# A nanobody against a phage head-tail connector protein

Our target was the phage gp6-like head-tail connector protein from Lactobacillales.

Target sequence: MVPITAEITKEYKELYVKESGLGVESDEVFKNNLTNAYQYVIEHSDDFDITKDRTGKMLVFDRARYVRANASELFYQNFLPDLNSFGFKLAMERDTSAS

Starting nanobody, numbered sequentially along the chain: QVQLQESGGGLVQPGGSLRLSCAASGLTSDPDVMSWYRQAPGKERELVATTISIVDSTQYADSVKGRFTISRDNAKNTVSLQMNSLKPEDTAVYYCNLILLTPHYDIYYWGQGTQVTVSS

In silico complex, binder last:
Amino acid sequence: MVPITAEITKEYKELYVKESGLGVESDEVFKNNLTNAYQYVIEHSDDFDITKDRTGKMLVFDRARYVRANASELFYQNFLPDLNSFGFKLAMERDTSAS
Amino acid sequence: QVQLQESGGGLVQPGGSLRLSCAASGLTSDPDVMSWYRQAPGKERELVATTISIVDSTQYADSVKGRFTISRDNAKNTVSLQMNSLKPEDTAVYYCNLILLTPHYDIYYWGQGTQVTVSS
Repeated sequence: MVPITAEITKEYKELYVKESGLGVESDEVFKNNLTNAYQYVIEHSDDFDITKDRTGKMLVFDRARYVRANASELFYQNFLPDLNSFGFKLAMERDTSAS
Repeated sequence: QVQLQESGGGLVQPGGSLRLSCAASGLTSDPDVMSWYRQAPGKERELVATTISIVDSTQYADSVKGRFTISRDNAKNTVSLQMNSLKPEDTAVYYCNLILLTPHYDIYYWGQGTQVTVSS
């Protein structure tokens, strides 16, 4: 299953692709980077439907933009509380459904 | 208006050294990431060295480890690249890159490039 669609890739590019002087990477490169970012987020929180959970989607986008900027260590340092809160939210959603 | 001015490129013999410098003006805040890239004719631009200001982290391409050193002076918004033991394969245009990471988008600044040529 490939959760990163062309529409999600387009949305990411519209939010975060800005200018400076490099040629823009291909859509396949952006899709691959977003796929890797999704894997990172679920490994540090829990699985979720990226088309329905805006908090999870924005964490994926934040991970992808930091990696693209060669700043992946800074993402972990800055977003660890958000990843933990998101994982807690998802766990509470499972418990409510299971009880 | 943000401007990046690169300097220090030139022609050098194999085994020689060069020091590249990149001075930024017009910045309203300190960059989060400072990098050097290079691009040889007919090749894609590749990352050479990166420094991340807050976490005091540096990263280098495998091809330059042990030979190149990136350094920064945050008071002057200056990033430098010391290049030692230069090889013909290091011949390229070298670009300075500064990134501001904002809550909603990234701002990338690029210099014009400085030519480094290593030949006998």

Every structure and effect you will meet here was predicted, and none rests on a binding measurement.

## CDR3 and the target's surface around Arg65

We begin with I99L, in CDR3, where the binder's Ile99 rested against the target's Ala69. The modeled complex suggested that this mutation loosened binding relative to the starting design, which remained our working design. The variant could not be placed reliably on the target. Leucine is as large and greasy as isoleucine but branches farther from the backbone, so shape may have mattered here.

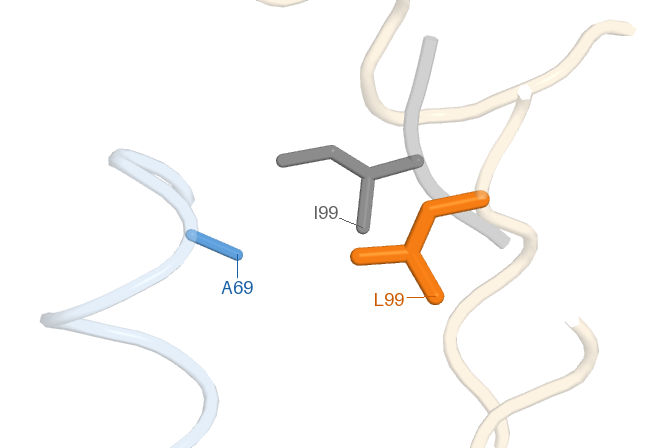
I99L beside the target's Ala69, with the old side chain in gray, the new one in orange and target residues in blue. Throughout, dashed lines are the polar contacts of just the one model drawn; the text goes by what most predictions agree on, which may be fewer bonds.

Next came D106E, at a CDR3 aspartate that formed a salt bridge with the target's Arg65. The prediction placed it below the working design. Again no dependable pose emerged. Glutamate keeps the charge and adds a carbon, and that extra reach may have been awkward in this version of the loop.

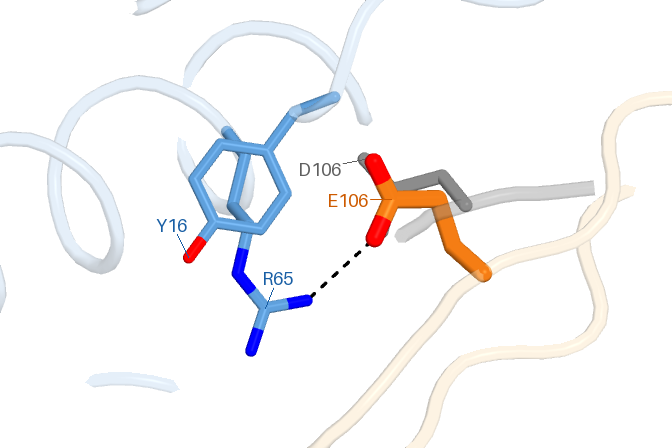
D106E with the target's Tyr16 and Arg65.

Y109R replaced a CDR3 tyrosine that only grazed the target's Ser20. The computed verdict was an impaired binder. With no trustworthy pose, the contacts cannot tell us why, though the aromatic ring may have helped support the nanobody's own loop.

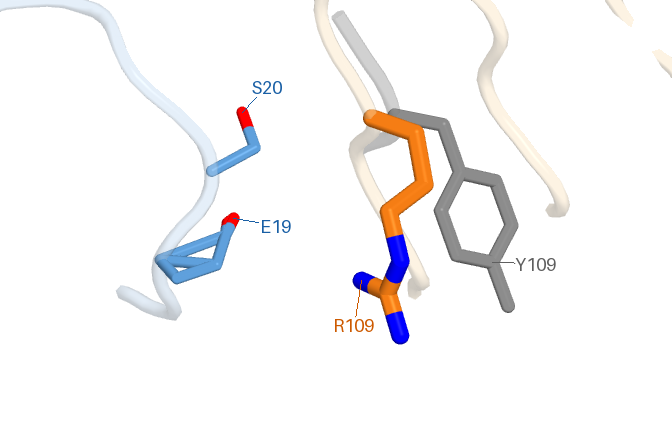
Y109R, laid onto the earlier design's pose, near the target's Glu19 and Ser20.

The following step, P103E, changed a CDR3 proline that lay lightly against the target's Arg65. Our model suggested that recognition was essentially unaffected, so the proline stayed. Glu103 hydrogen-bonded to Arg65 through its backbone. You might expect an acid near an arginine to form a salt bridge, but none appeared.

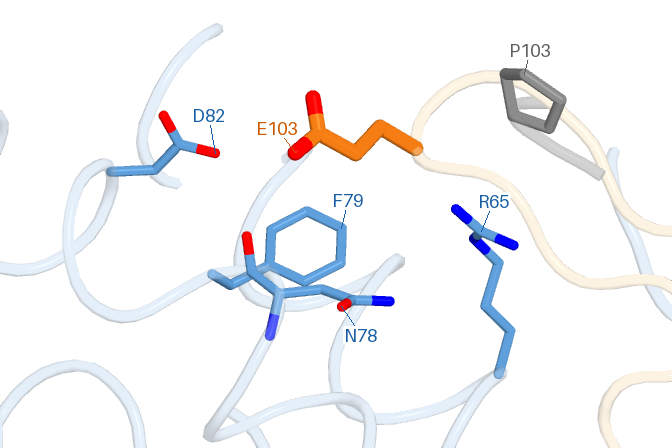
P103E with the target's Arg65, Asn78, Phe79 and Asp82.

Then consider Y108W, where the binder's Tyr108 made a backbone hydrogen bond to the target's Ser20. Binding rose, according to the model, and this variant became the working design. Trp108 lay against the target's Arg68 and Ala69, while the binder's Trp110 lost its contact with the target's Gly21. The broad indole ring probably covered this helical surface better, since it suits both an alanine methyl group and the long flank of an arginine.

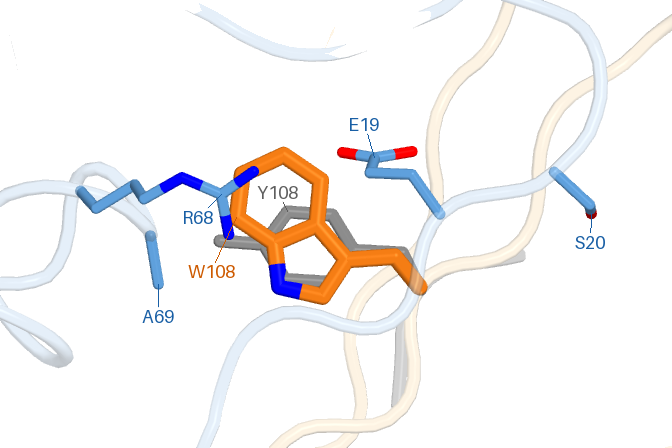
Y108W with the target's Glu19, Ser20, Arg68 and Ala69.

## CDR2 beside Glu73 and Leu74

Over in CDR2, I52F altered an isoleucine that nestled against the target's Ala71 and Leu74. Introducing it lowered the predicted affinity sharply. The model found no convincing way to seat the variant. A plausible reading is that a rigid aromatic ring was too bulky for a space that an aliphatic side chain already filled.

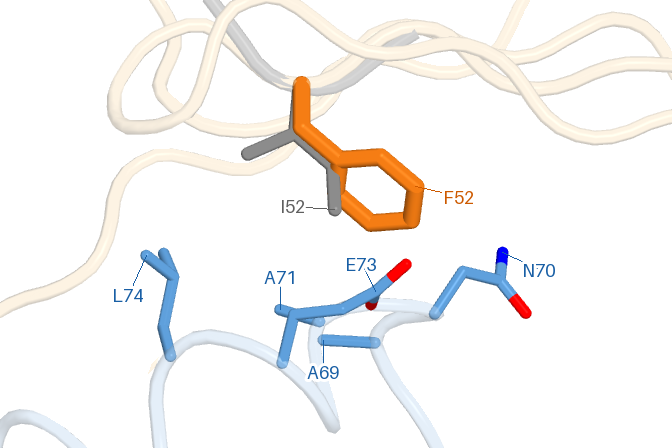
I52F, laid onto the earlier design's pose, with the target's Ala69, Asn70, Ala71, Glu73 and Leu74.

A little farther along the loop, V55S replaced a valine that just brushed the target's Leu74 and Gln77. The modeled complex suggested tighter binding, and Ser55 joined Trp108 in the working design. The serine hydrogen-bonded to the target's Glu73, and the binder's Ile52 now leaned on that glutamate too. An underused hydrophobic group had given way to a small donor beside a carboxylate, which likely suited this polar spot.

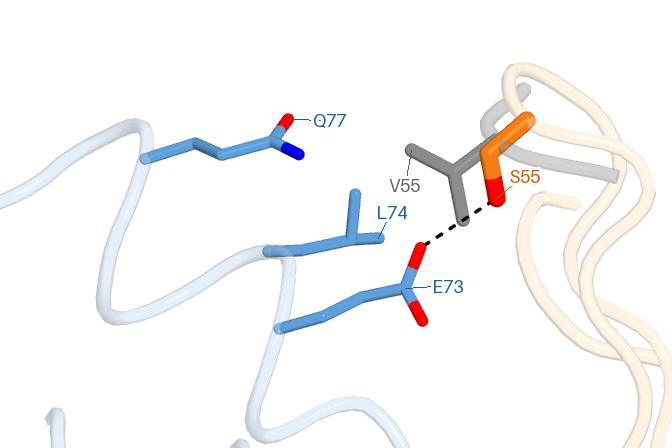
V55S with the target's Glu73, Leu74 and Gln77.

## The target's helical face, from Arg65 to Leu74

Back in CDR3, L101F changed a leucine that sat on the target's Tyr66 and Ala69. The variant was predicted to fall below the working design. Phe101 kept those partners and also reached the target's Ala71 and Leu74. Meanwhile the binder's Pro103 lost a backbone hydrogen bond to the target's Arg65, and its Asp106 gained a salt bridge there. Notice that touching more of the target did not help, perhaps because the ring pushed the loop out of position.

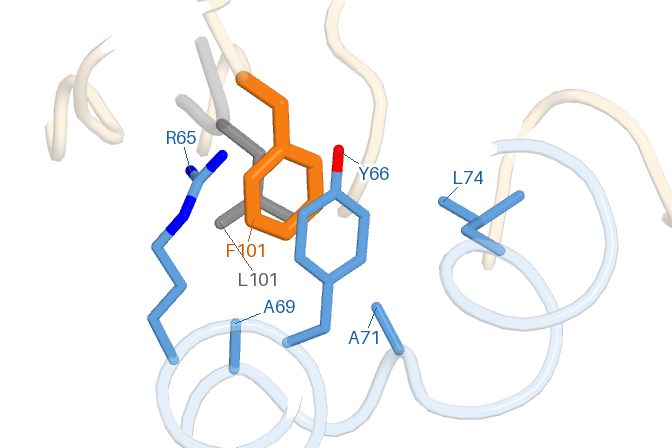
L101F with the target's Arg65, Tyr66, Ala69, Ala71 and Leu74.

D106E then came up again, in a working design whose Asp106 only skimmed the target's Tyr16 and Arg65. The computed verdict was an equivalent binder, and the aspartate stayed. Glu106 lay along Arg65 and formed a salt bridge with it. The binder's Thr102 also gained a backbone hydrogen bond to the target's Tyr66, and its Pro103 met the target's Phe79. So a mutation that had been unfavorable was now neutral, which suggests that its effect depended on the surrounding residues.

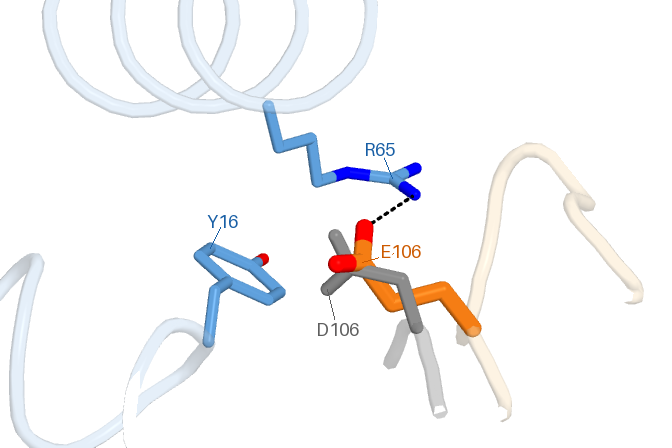
D106E with the target's Tyr16 and Arg65.

I52L revisited the CDR2 isoleucine, by now in contact with the target's Ala71, Glu73 and Leu74. Our model suggested little effect on recognition, so Ile52 remained. Leucine kept the same partners. Elsewhere, the binder's Ile54 gained contact with the target's Leu74 and its Asp106 bridged to the target's Arg65, while hydrogen bonds from Ser55 to the target's Glu73 and from Pro103 to Arg65 disappeared. These shifts may have cancelled out, and the site seemed to accept either aliphatic shape.

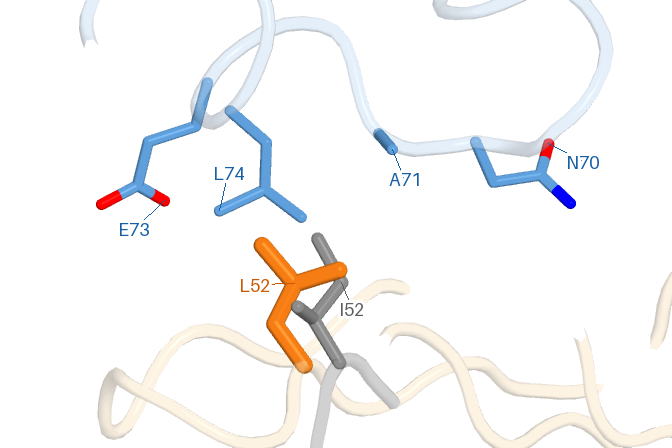
I52L with the target's Asn70, Ala71, Glu73 and Leu74.

With I99F we return to the CDR3 isoleucine resting on the target's Ala69. Binding dropped steeply, according to the model, and no credible pose was found. Taken with the leucine variant, this points to a snug site that favored the compact, beta-branched shape of isoleucine.

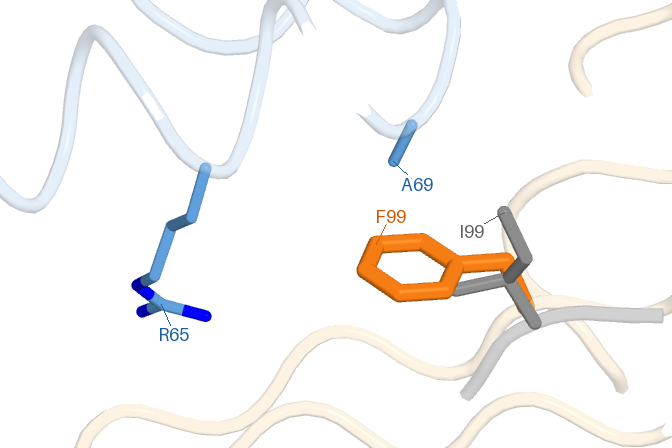
I99F with the target's Arg65 and Ala69.

S35Q took us to CDR1, where Ser35 made only faint contact with the target's Asn70. Introducing it kept the predicted affinity about where it was, and it was not carried forward. Gln35 did hydrogen-bond to Asn70. The gain from that bond may have been offset by the cost of fixing a flexible side chain and stripping away its water.

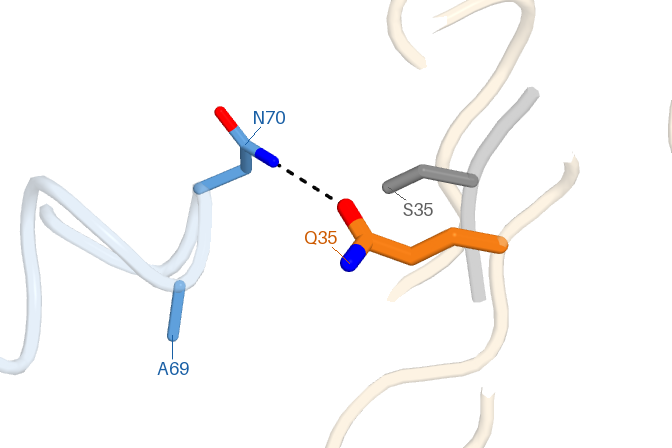
S35Q with the target's Ala69 and Asn70.

Y105S changed a CDR3 tyrosine at the fringe of the target's Tyr16 and Arg65. The modeled complex suggested looser binding. Ser105 stayed in slight contact with both and with the target's Glu19, and the binder's Asp106 gained its salt bridge to Arg65. These contacts do not explain the loss, although the ring may have helped shape the loop.

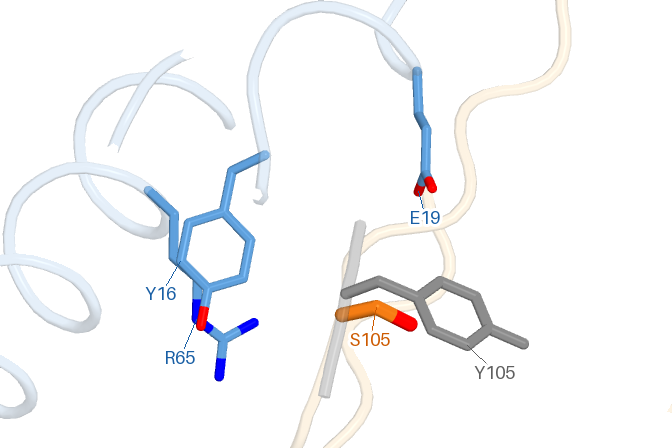
Y105S with the target's Tyr16, Glu19 and Arg65.

Now take L101I, again at the CDR3 leucine lying on the target's Tyr66 and Ala69. The prediction placed it above the working design, so Ile101 was carried forward with Trp108 and Ser55. The isoleucine kept Tyr66 but let go of Ala69, and the binder's Trp110 left the target's Leu22. The binder's Thr102 gained a backbone hydrogen bond to Tyr66, and its Pro103 settled against the target's Phe79. Beta branching may have steadied the loop where phenylalanine disturbed it. Still, those same gains had accompanied the neutral D106E, so they cannot be the whole explanation.

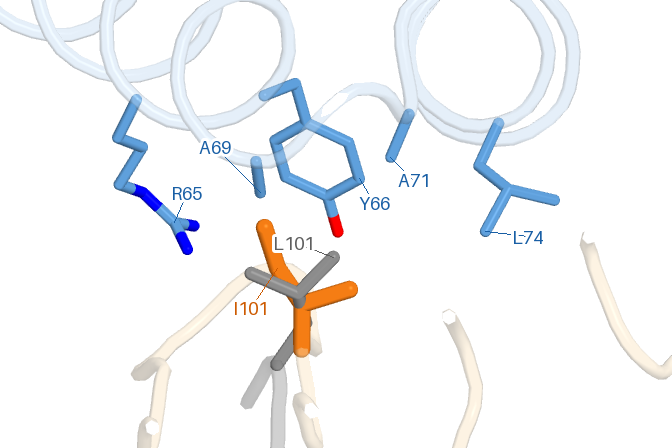
L101I with the target's Arg65, Tyr66, Ala69, Ala71 and Leu74.

W108Y put the original tyrosine in place of the CDR3 tryptophan that covered the target's Arg68 and Ala69. The computed verdict was a weaker binder, and Trp108 stayed. Tyr108 touched Ala69 and hydrogen-bonded to its backbone, and the binder's Trp110 regained the target's Leu22, but the packing on Arg68 was gone. Having seen the swap in both directions, we can infer that the larger ring's coverage was worth more than the tyrosine's hydrogen bond.

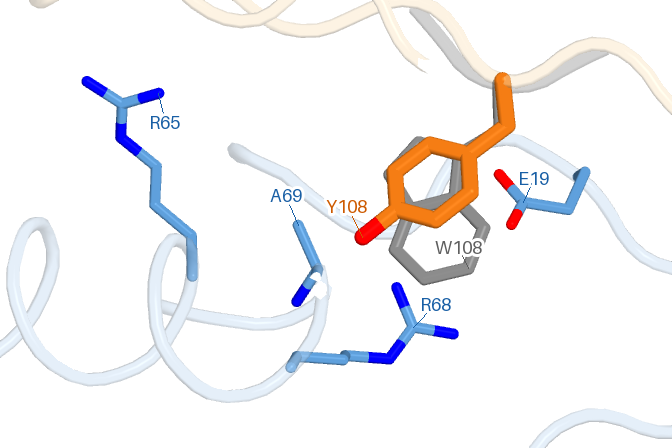
W108Y with the target's Glu19, Arg65, Arg68 and Ala69.

## CDR1 and CDR2 around Asn70 and Leu74

V33R replaced a CDR1 valine in glancing contact with the target's Ala69, Asn70 and Ala71. Our model suggested that it severely hindered recognition. No reliable pose was obtained. A long, charged side chain probably found neither room nor a compensating charge against these small, neutral residues.

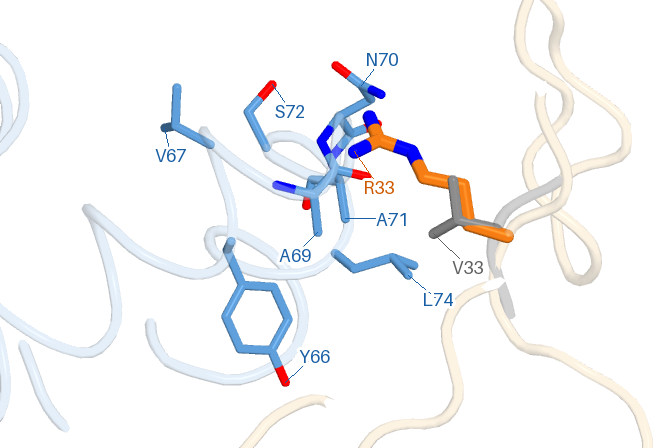
V33R, laid onto the earlier design's pose, with the target's Tyr66, Val67, Ala69, Asn70, Ala71, Ser72 and Leu74.

In CDR2, T50A trimmed a threonine that abutted the target's Asn70. Binding held steady, according to the model, and Thr50 was retained. Ala50 still touched Asn70, and the binder's Ser35 gained a hydrogen bond to it. The threonine's hydroxyl therefore seemed dispensable.

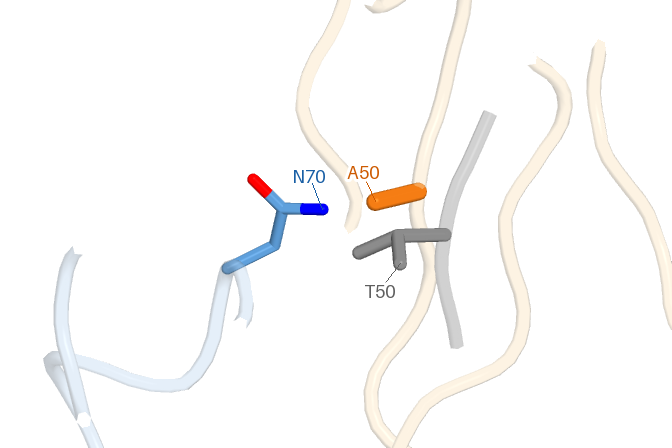
T50A beside the target's Asn70.

T50S changed that same threonine beside the target's Asn70, this time removing only its methyl group. Introducing it left the predicted affinity roughly unchanged, so the working design stood. Ser50 kept the Asn70 contact, while the binder's Val33 closed in on the target's Asn70 and Ala71, and its Asp32 on the target's Leu74. Apparently any of these small side chains could serve here.

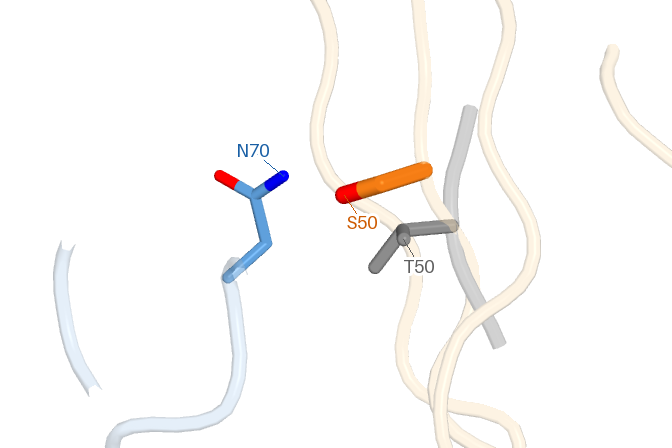
T50S beside the target's Asn70.

D32T altered a CDR1 aspartate that had only a light touch on the target's Leu74. The modeled complex suggested looser binding, and Asp32 stayed. Thr32 made no lasting contact with the target, although the binder's Tyr37, Ile54 and Ile101 gained packing on the target's Leu22, Leu74 and Ala71, respectively. The contacts leave this decline unexplained.

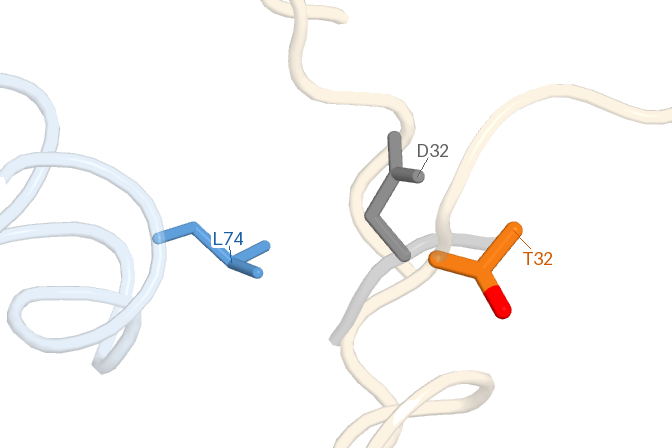
D32T near the target's Leu74.

## What this target wants from a binder

The best design overall carried V55S, L101I and Y108W. It was predicted to bind far better than the starting nanobody, though confidence in its modeled interface was only moderate.

Final sequence: QVQLQESGGGLVQPGGSLRLSCAASGLTSDPDVMSWYRQAPGKERELVATTISISDSTQYADSVKGRFTISRDNAKNTVSLQMNSLKPEDTAVYYCNLILITPHYDIWYWGQGTQVTVSS

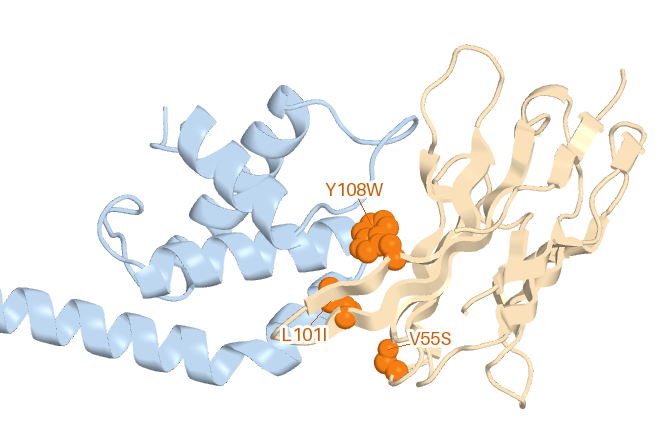
The whole final complex, with the target in pale blue, the binder in pale orange and the side chains that differ from the start as orange spheres.

The predictions favored a closely fitted CDR3 on the target's helical face. That meant isoleucine at binder position 99 against Ala69, isoleucine at 101 against Tyr66, and tryptophan at 108 across Arg68 and Ala69. The binder's Thr102, Pro103 and Tyr105 held the target's Arg65 through backbone hydrogen bonds, with Thr102 also bonding to Tyr66 and Pro103 resting on Phe79. A salt bridge from position 106 to Arg65 came and went without tracking the outcome.

In CDR2, the predictions favored isoleucine or leucine at 52 against the target's Glu73 and Leu74, and a small hydroxyl donor at 55, which joined Ser57 in bonding to Glu73. The target's Asn70, in a loop, was held by a hydrogen bond from the binder's Tyr37 and by packing from Leu47 and a small residue at 50. The framework's Arg45 bonded to the backbone of the target's Gly23, though these framework residues were never varied.

Above all, the predictions argued against added bulk at binder positions 33, 52 and 99, where arginine or phenylalanine cost the most. They also disfavored leucine at 99, phenylalanine at 101, and the replacements tried for Asp32, Tyr105 and Tyr109, even though these last residues had scarcely touched the target when they were changed. What the models favored was a side chain shaped for its site, and extra contacts alone did not deliver that.